# Changing an antibody Fv against a bacterial DUF4440 protein

The target was a bacterial DUF4440 domain-containing protein. Its site spanned strands, loops and a helix, and exposed several acidic side chains. Every structure here was generated by a model, and every effect on binding was predicted from those structures rather than measured.

Target sequence: MNGESMRFSEKWQTAFEARDRPAFCNLIDDDFEFIRHLSGTALGKEEIINIWTKDGPRPERRDYRIVYENDELLVSHQFIHFPNGSSESVLVVMLLKNGKLTRMETGATPMPS

Starting Fv: VH: QVQLQESGPGLVKPSETLSLTCTVSGFSVSDKHLHWVRQAPGKGLEWLGVIRYFGDTYYNTPFTSRLTISVDTSKNQFSLKLSSVTAADTAVYYCARQRDGTIDHWGQGTLVTVSS VL: EIVLTQSPDFQSVTPKEKVTITCRASQSVITALHWYQQKPDQSPKLLIKHASELFSGIPSRFSGSGSGTDFTLTINSLEAEDAATYYCQQRYILAITFGQGTKLEIK

Backbone model:
Amino acid sequence: MNGESMRFSEKWQTAFEARDRPAFCNLIDDDFEFIRHLSGTALGKEEIINIWTKDGPRPERRDYRIVYENDELLVSHQFIHFPNGSSESVLVVMLLKNGKLTRMETGATPMPS
Amino acid sequence: QVQLQESGPGLVKPSETLSLTCTVSGFSVSDKHLHWVRQAPGKGLEWLGVIRYFGDTYYNTPFTSRLTISVDTSKNQFSLKLSSVTAADTAVYYCARQRDGTIDHWGQGTLVTVSS
Amino acid sequence: EIVLTQSPDFQSVTPKEKVTITCRASQSVITALHWYQQKPDQSPKLLIKHASELFSGIPSRFSGSGSGTDFTLTINSLEAEDAATYYCQQRYILAITFGQGTKLEIK
């Protein structure tokens, strides 16, 4: 069966768990934008890789599920618990082109503490 | 080598539409986020808006009702239209390219004067 | 809107002098803060990206530091060609803003 290549979601998860900067550099387009709609934040590739590879306490992801995935789109949902004690219900949309992440948008709903 | 060049009328009458074109070379307008920035004489830089390579636009709040940024991929150009101009719109207008989250290349700039 | 406030607005400087320009953001921009140089009658030119990363081709006498709300551009041994206006710029949110500029003149 000629379907052995890892899905983008699997490569992403592996890089994220390992805090793997070279892997992120290969998975992310140079003109990538991360858009966090709750705060209006818009970050580029270098800024977001620095955040995701930083040592120290890390947001805990719970109940991660893939809503939809193909070669152009990954939609997922999870609950995020931050080191500062706050938490969010987060819907994530990732746009893909040629196996690279070009845009990531999050819609986050703050959760009661 | 990346180049951007602004072109268009240097004089525009009040209440009319200011229209500028940026011709680019060394990259495709469909591959980068593209900005317009202006500078009134003796003043600082003012960001006007962006057209992103996804096709969407985002405009600085004061300009949302008057500004249109668009691309022409066949000519490798993008353009600015600013309607209902006044003397306050007199400025040098720059087109610019974003790469890696920063504006890494700027056009030469073109002065547009709004005068009767 | 994120307001960037530079200091000073203007400074008369001597060649070989160390020059420091500051930029303060009205809210944290983490390291999404960039510096541009604009020489008289020229378009702006990128100097420093991501607060501290020197852009390609920029002399090593330029450096940047800071994160969050307070940022500094340093010219360690000023040269006459560095007479220009310097702008900080944030892109932490979609609405880009520039600082008001800092003009450096020789003498």

Binder residues are marked HC (heavy chain) or LC (light chain), and numbering runs sequentially along each chain. At the start, HC K32 formed a salt bridge with target D31, HC R52 and LC R91 with target E33, and HC D56 with target R103. LC residues 92 to 94 lay along the target strand from G40 to L43. Each round was made from, and compared with, the baseline: the best design so far.

## Round 1: LC L94I

The predicted binding call for LC L94I was a large loss. Leucine had rested against target A42. Isoleucine branches closer to the backbone and may have fitted poorly, but the variant could not be placed reliably. The baseline stood.

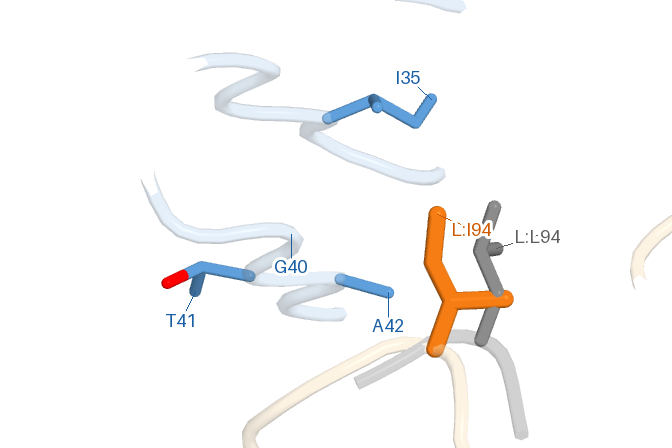
LC L94I is shown with the old side chain gray, the new one orange, and target I35 and G40 to A42 blue. Throughout, dashed lines are the polar contacts of just the one model drawn; the description keeps to bonds found in a majority of the models.

## Round 2: HC K32Y and LC I93Q

Modelled engagement of the target by the HC K32Y/LC I93Q variant waned sharply. Tyrosine could not replace the lysine's salt bridge to target D31, and glutamine put a polar group where isoleucine had met target G40. With no dependable structure, the cause remained open, and both changes were dropped.

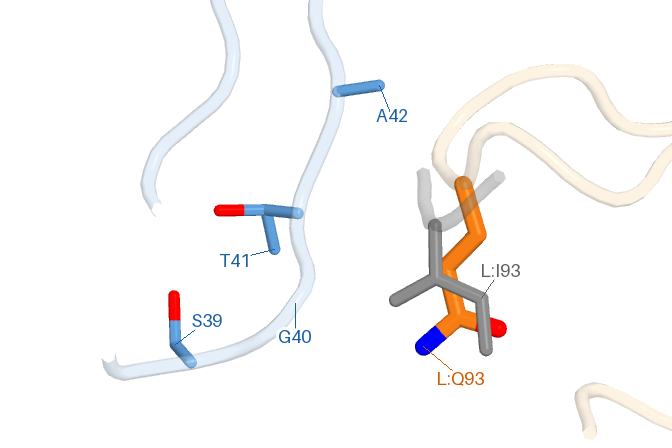
LC I93Q is shown beside target S39 to A42.

## Round 3: HC R99N and LC R91S/L94V

Incorporating HC R99N and LC R91S/L94V was predicted to reduce affinity greatly. HC R99 had only grazed target D30 and D31, while LC L94 had packed against target A42. LC R91 had bound target E33 and the A42 backbone, a double role that a short, neutral serine was unlikely to fill. No trustworthy complex emerged, and nothing was kept.

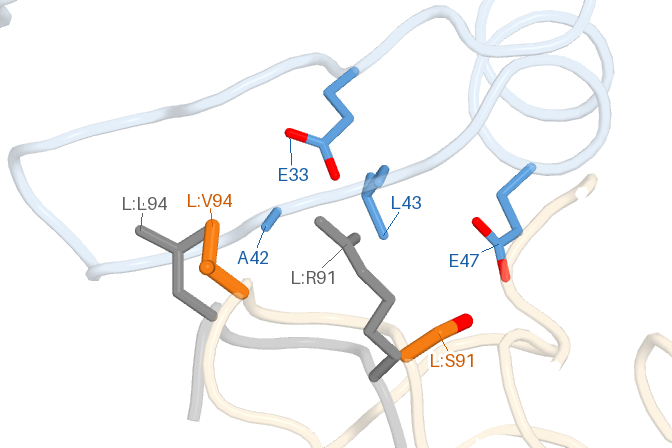
LC R91S/L94V is overlaid on the earlier design's pose, near target E33, A42 and E47.

## Round 4: LC I93S

With LC I93S, the binder was predicted to grip the target better. Isoleucine had packed against target G40, whereas serine merely brushed the strand. However, LC R91 traded packing on target E33 for an extra salt bridge to E47, and LC L94 shifted from target A42 to G40 and T41. The smaller residue probably let its neighbours settle more favorably. This became the baseline.

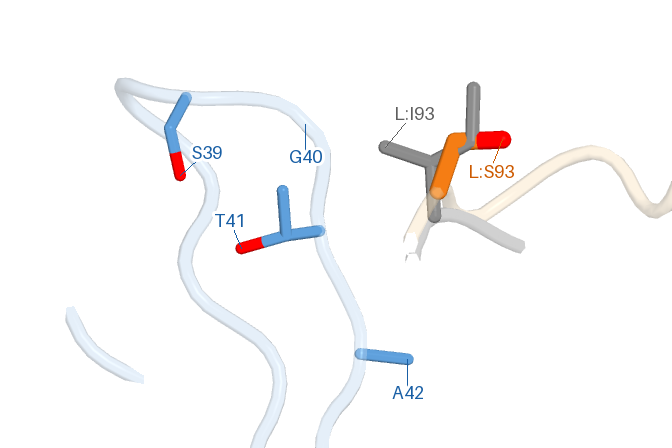
LC I93S is shown beside target S39 to A42.

## Round 5: LC S93N/L94I

The computed call for LC S93N/L94I was a large loss of binding. Asparagine touched the strand as lightly as serine had. Isoleucine kept the leucine's contact with target I35 but lost the packing on G40 and T41 and a backbone hydrogen bond to G40. Hydrogen bonds from LC H50 to target E47 and LC R91 to target A42 also disappeared, suggesting a wider displacement. The pair was discarded.

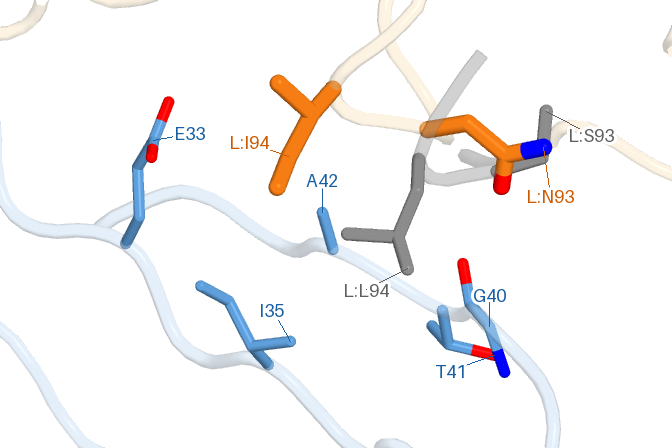
LC S93N/L94I appears with target E33, I35 and G40 to A42.

## Round 6: HC F54K and LC I30L

Predicted engagement by the HC F54K/LC I30L variant intensified. In the baseline, phenylalanine only skimmed target T102; lysine, with its long aliphatic stem and polar tip, packed against target L95 and hydrogen-bonded to T102. LC residue 30 moved from target E47 to I51, a more natural partner for a hydrophobic side chain. Either change could have helped, and both were carried forward.

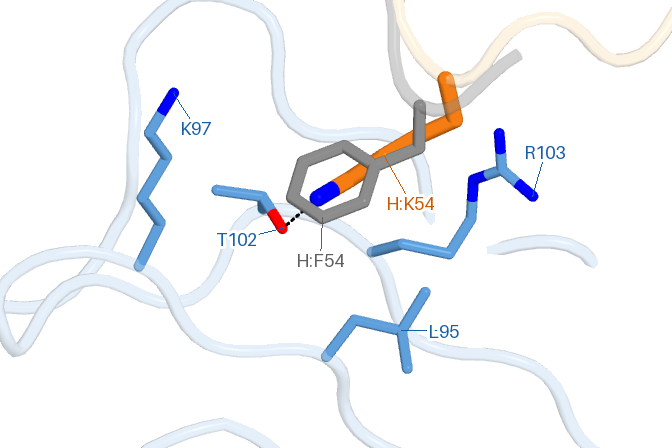
HC F54K appears with target L95, K97, T102 and R103.

## Round 7: LC L30Y/S93T

Incorporating LC L30Y/S93T lowered the predicted affinity. Tyrosine gave up the contact with target I51 and found no stable replacement, perhaps because its ring was too bulky. Threonine, like serine, hardly met the strand, and HC Q98 lost its hydrogen bond to target E33. Neither change was retained.

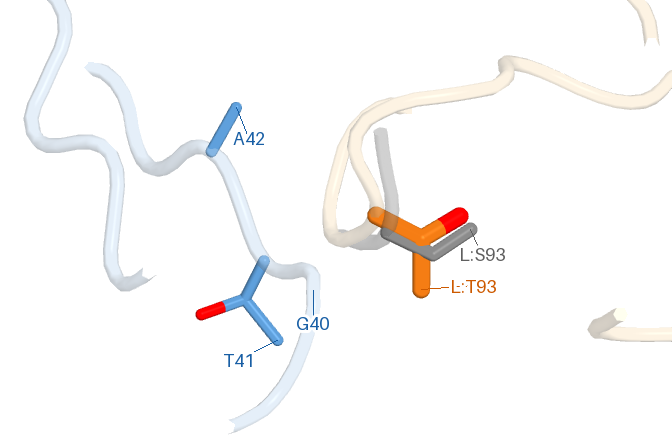
LC S93T is shown beside target G40 to A42.

## Round 8: HC K32N and LC S93Q/L94M

With HC K32N and LC S93Q/L94M, the modelled grip was far worse. These changes removed the charge facing target D31, enlarged the serine and replaced the leucine lying on target I35, G40 and T41. Any could have mattered, but the complex was too uncertain to interpret. The baseline held.

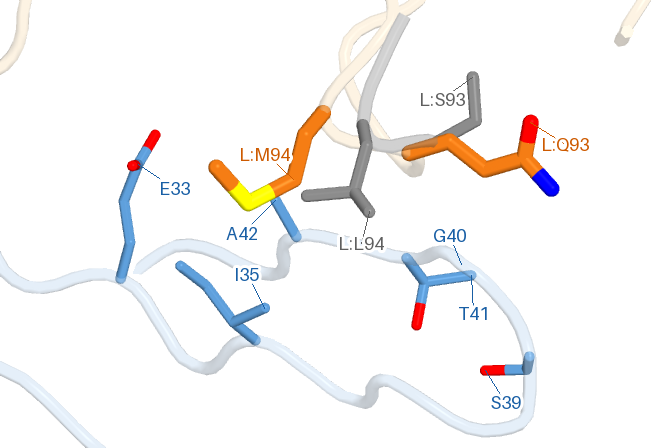
LC S93Q/L94M is overlaid on the earlier design's pose, near target I35 and S39 to A42.

## Round 9: HC Y53D/D100S/T102V

The predicted binding call for HC Y53D/D100S/T102V was a gain. HC Y53 had packed against target D31 and T102 and hydrogen-bonded to D29 and the T102 backbone. Aspartate instead formed a salt bridge with target R103, against which HC K54 now packed too. An acid plausibly suited this cluster of positive charges.

HC S100 preserved a backbone hydrogen bond to target D31 while removing a potentially repulsive charge. HC residue 102 made no lasting contact in either form, and LC E53 came near the like-charged target E46. All three changes entered the baseline, their separate contributions unknown.

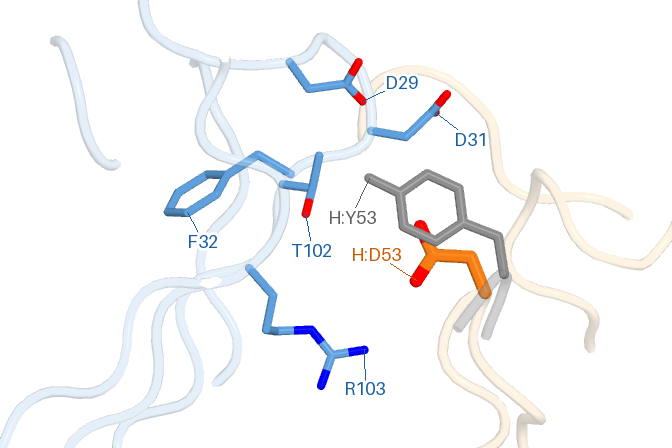
HC Y53D appears with target D29, D31, T102 and R103.

## Round 10: HC K54D and LC L94N

Computed engagement by the HC K54D/LC L94N variant waned. The new aspartate paired with target R103, but HC D53 lost its own bridge, as though the acids competed, and the lysine's contacts with target L95 and T102 were gone. Asparagine kept the backbone bond to target G40 but packed only against A42, abandoning hydrophobic I35. Both changes were dropped.

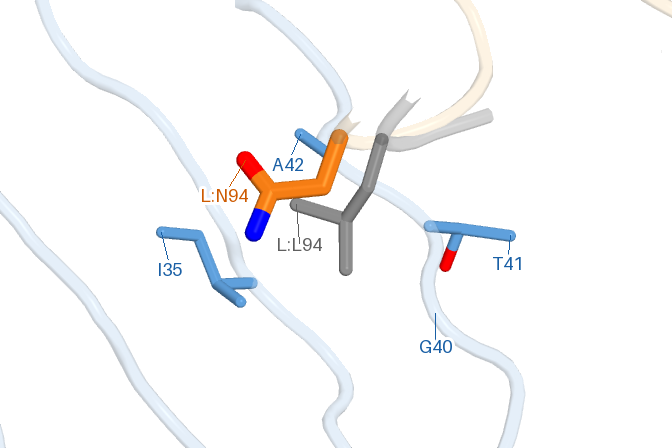
LC L94N is shown beside target I35 and G40 to A42.

## Round 11: HC R52Y and LC R91Y

Incorporating HC R52Y/LC R91Y was predicted to cut affinity severely. Both arginines had formed salt bridges with target E33, and LC R91 another with target E47. HC Y52 now leaned on target R103, while LC Y91 packed against and hydrogen-bonded to target E33. Neutral contacts, including a new bond from LC Y92 to target R36, apparently could not replace the charge pairing. The arginines stayed.

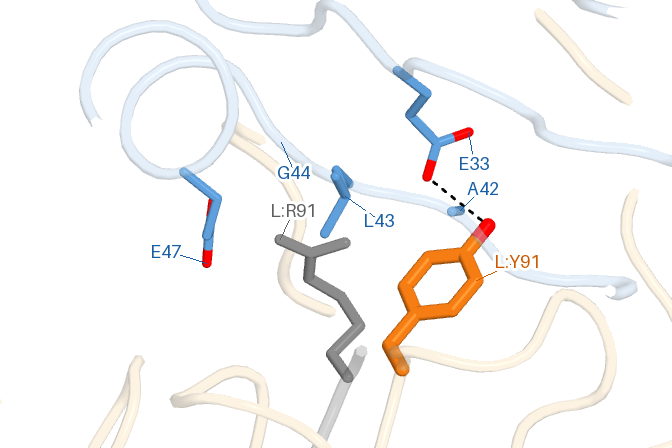
LC R91Y appears with target E33, A42 and E47.

## Round 12: LC T31V/R91S

With LC T31V/R91S, the binder was expected to grip far more weakly. LC T31 had no persistent contact, whereas LC R91 had linked target E33, E47 and the A42 backbone. Losing the arginine was therefore the likelier cause, although the variant yielded no reliable structure. It was set aside.

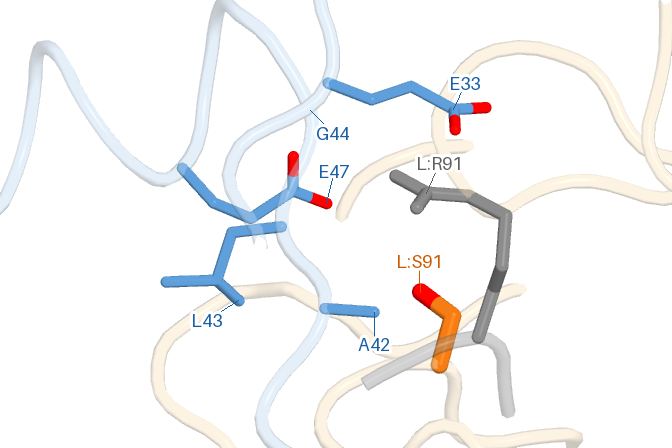
LC R91S appears with target E33, A42 and E47.

## Round 13: HC D56Y/R99Y and LC A32V

The computed binding call for HC D56Y/R99Y with LC A32V was a heavy loss. HC Y56 replaced a salt bridge to target R103 with simple packing, and HC K54 lost hold of target T102 and R103. HC Y99 made closer contacts with target D30 and D31 than arginine had, and LC residue 32 still met target E47. The added packing seemingly failed to offset the disruption around target R103, and the baseline remained.

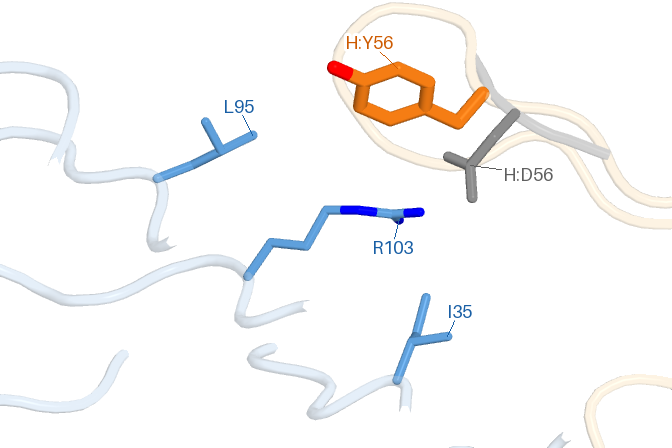
HC D56Y is shown beside target I35, L95 and R103.

## Round 14: LC L94I

Predicted engagement by the LC L94I variant persisted essentially unchanged. Isoleucine reproduced the leucine's packing on target I35, G40 and T41 and its backbone bond to G40. The same change had been very costly in round 1, so its effect depended on context, possibly including the neighbouring LC S93. Leucine was retained.

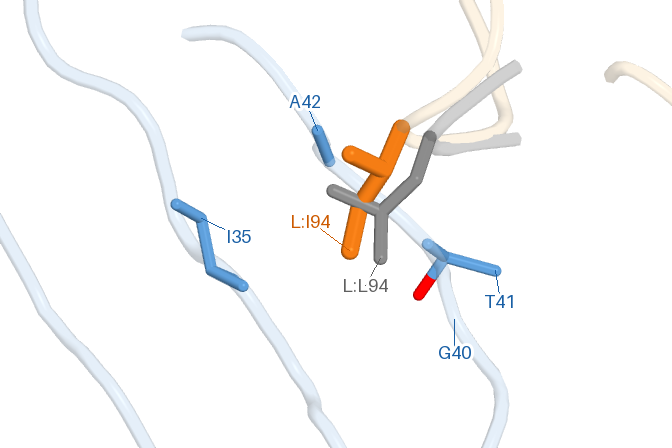
LC L94I appears with target I35 and G40 to A42.

## Round 15: HC K54S

Incorporating HC K54S reduced the modelled affinity. Serine hydrogen-bonded to target R103 but lost the lysine's packing on L95 and R103 and its bond to T102. HC D53 also lost its salt bridge, and HC R52 its contact with target I35. This isolated change suggested that the lysine's reach helped organize the loop, and lysine stayed.

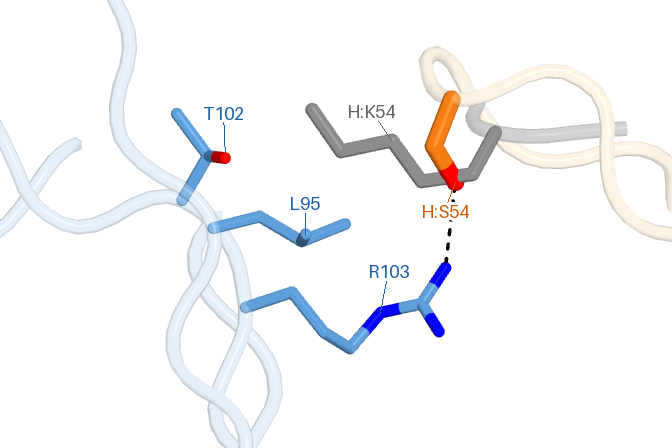
HC K54S is shown beside target L95, T102 and R103.

## Round 16: HC H33S and LC Y92F/L94I

With HC H33S and LC Y92F/L94I, the predicted grip was about the same. Phenylalanine kept the tyrosine's packing on target T41 and L43 and its backbone bond to A42, so the hydroxyl appeared dispensable. Isoleucine again matched leucine. Serine lost the histidine's bond to the target D31 backbone and most contact with E33; the contacts did not explain why no cost appeared. The baseline was kept.

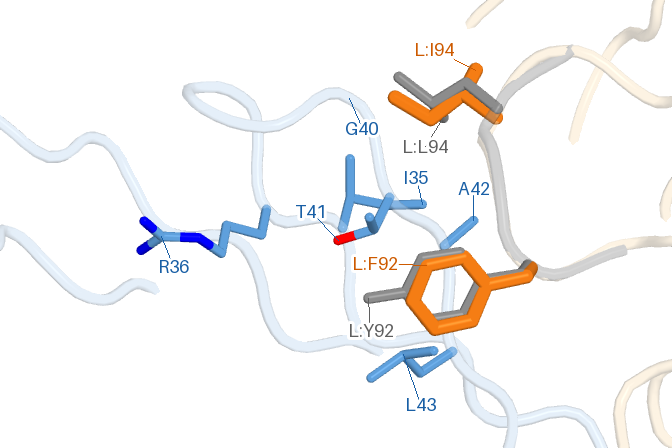
LC Y92F/L94I appears with target I35, R36 and G40 to L43.

## The resulting design

The best design came from round 9 and carried HC Y53D/F54K/D100S/T102V and LC I30L/I93S. Its interface was modelled with confidence, and it was predicted to bind far better than the starting Fv.

Final Fv: VH: QVQLQESGPGLVKPSETLSLTCTVSGFSVSDKHLHWVRQAPGKGLEWLGVIRDKGDTYYNTPFTSRLTISVDTSKNQFSLKLSSVTAADTAVYYCARQRSGVIDHWGQGTLVTVSS VL: EIVLTQSPDFQSVTPKEKVTITCRASQSVLTALHWYQQKPDQSPKLLIKHASELFSGIPSRFSGSGSGTDFTLTINSLEAEDAATYYCQQRYSLAITFGQGTKLEIK

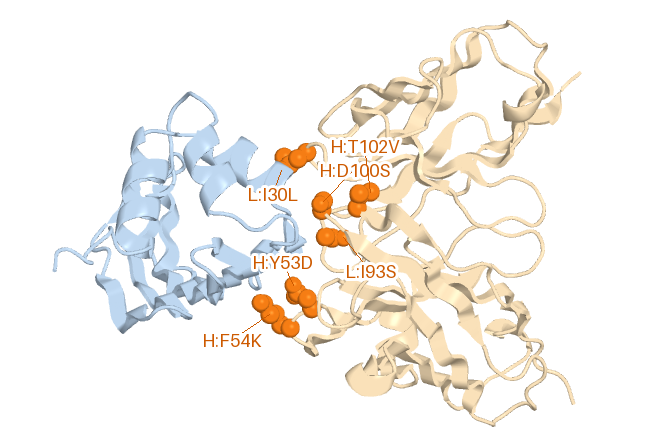
The final complex is shown with the target pale blue, the binder pale orange and the changed side chains as orange spheres.

## What this target wants from a binder

The predictions favored positive side chains facing the acidic patch: HC K32 at target D31, HC R52 at target E33, and LC R91 between target E33 and E47. Around target R103, they favored aspartates at HC 53 and 56, with a long lysine at HC 54 reaching target L95 and T102.

Along the target strand, they favored backbone pairing supported by an aromatic ring at LC 92, a small serine at LC 93 and leucine at LC 94, where isoleucine was tolerated only in the final background. Leucine at LC 30 supplied hydrophobic contact with target I51.

The models argued against enlarging LC 93, shortening HC 54, making LC 94 polar or trading the salt bridges for neutral contacts, although much of that evidence came from changes made together.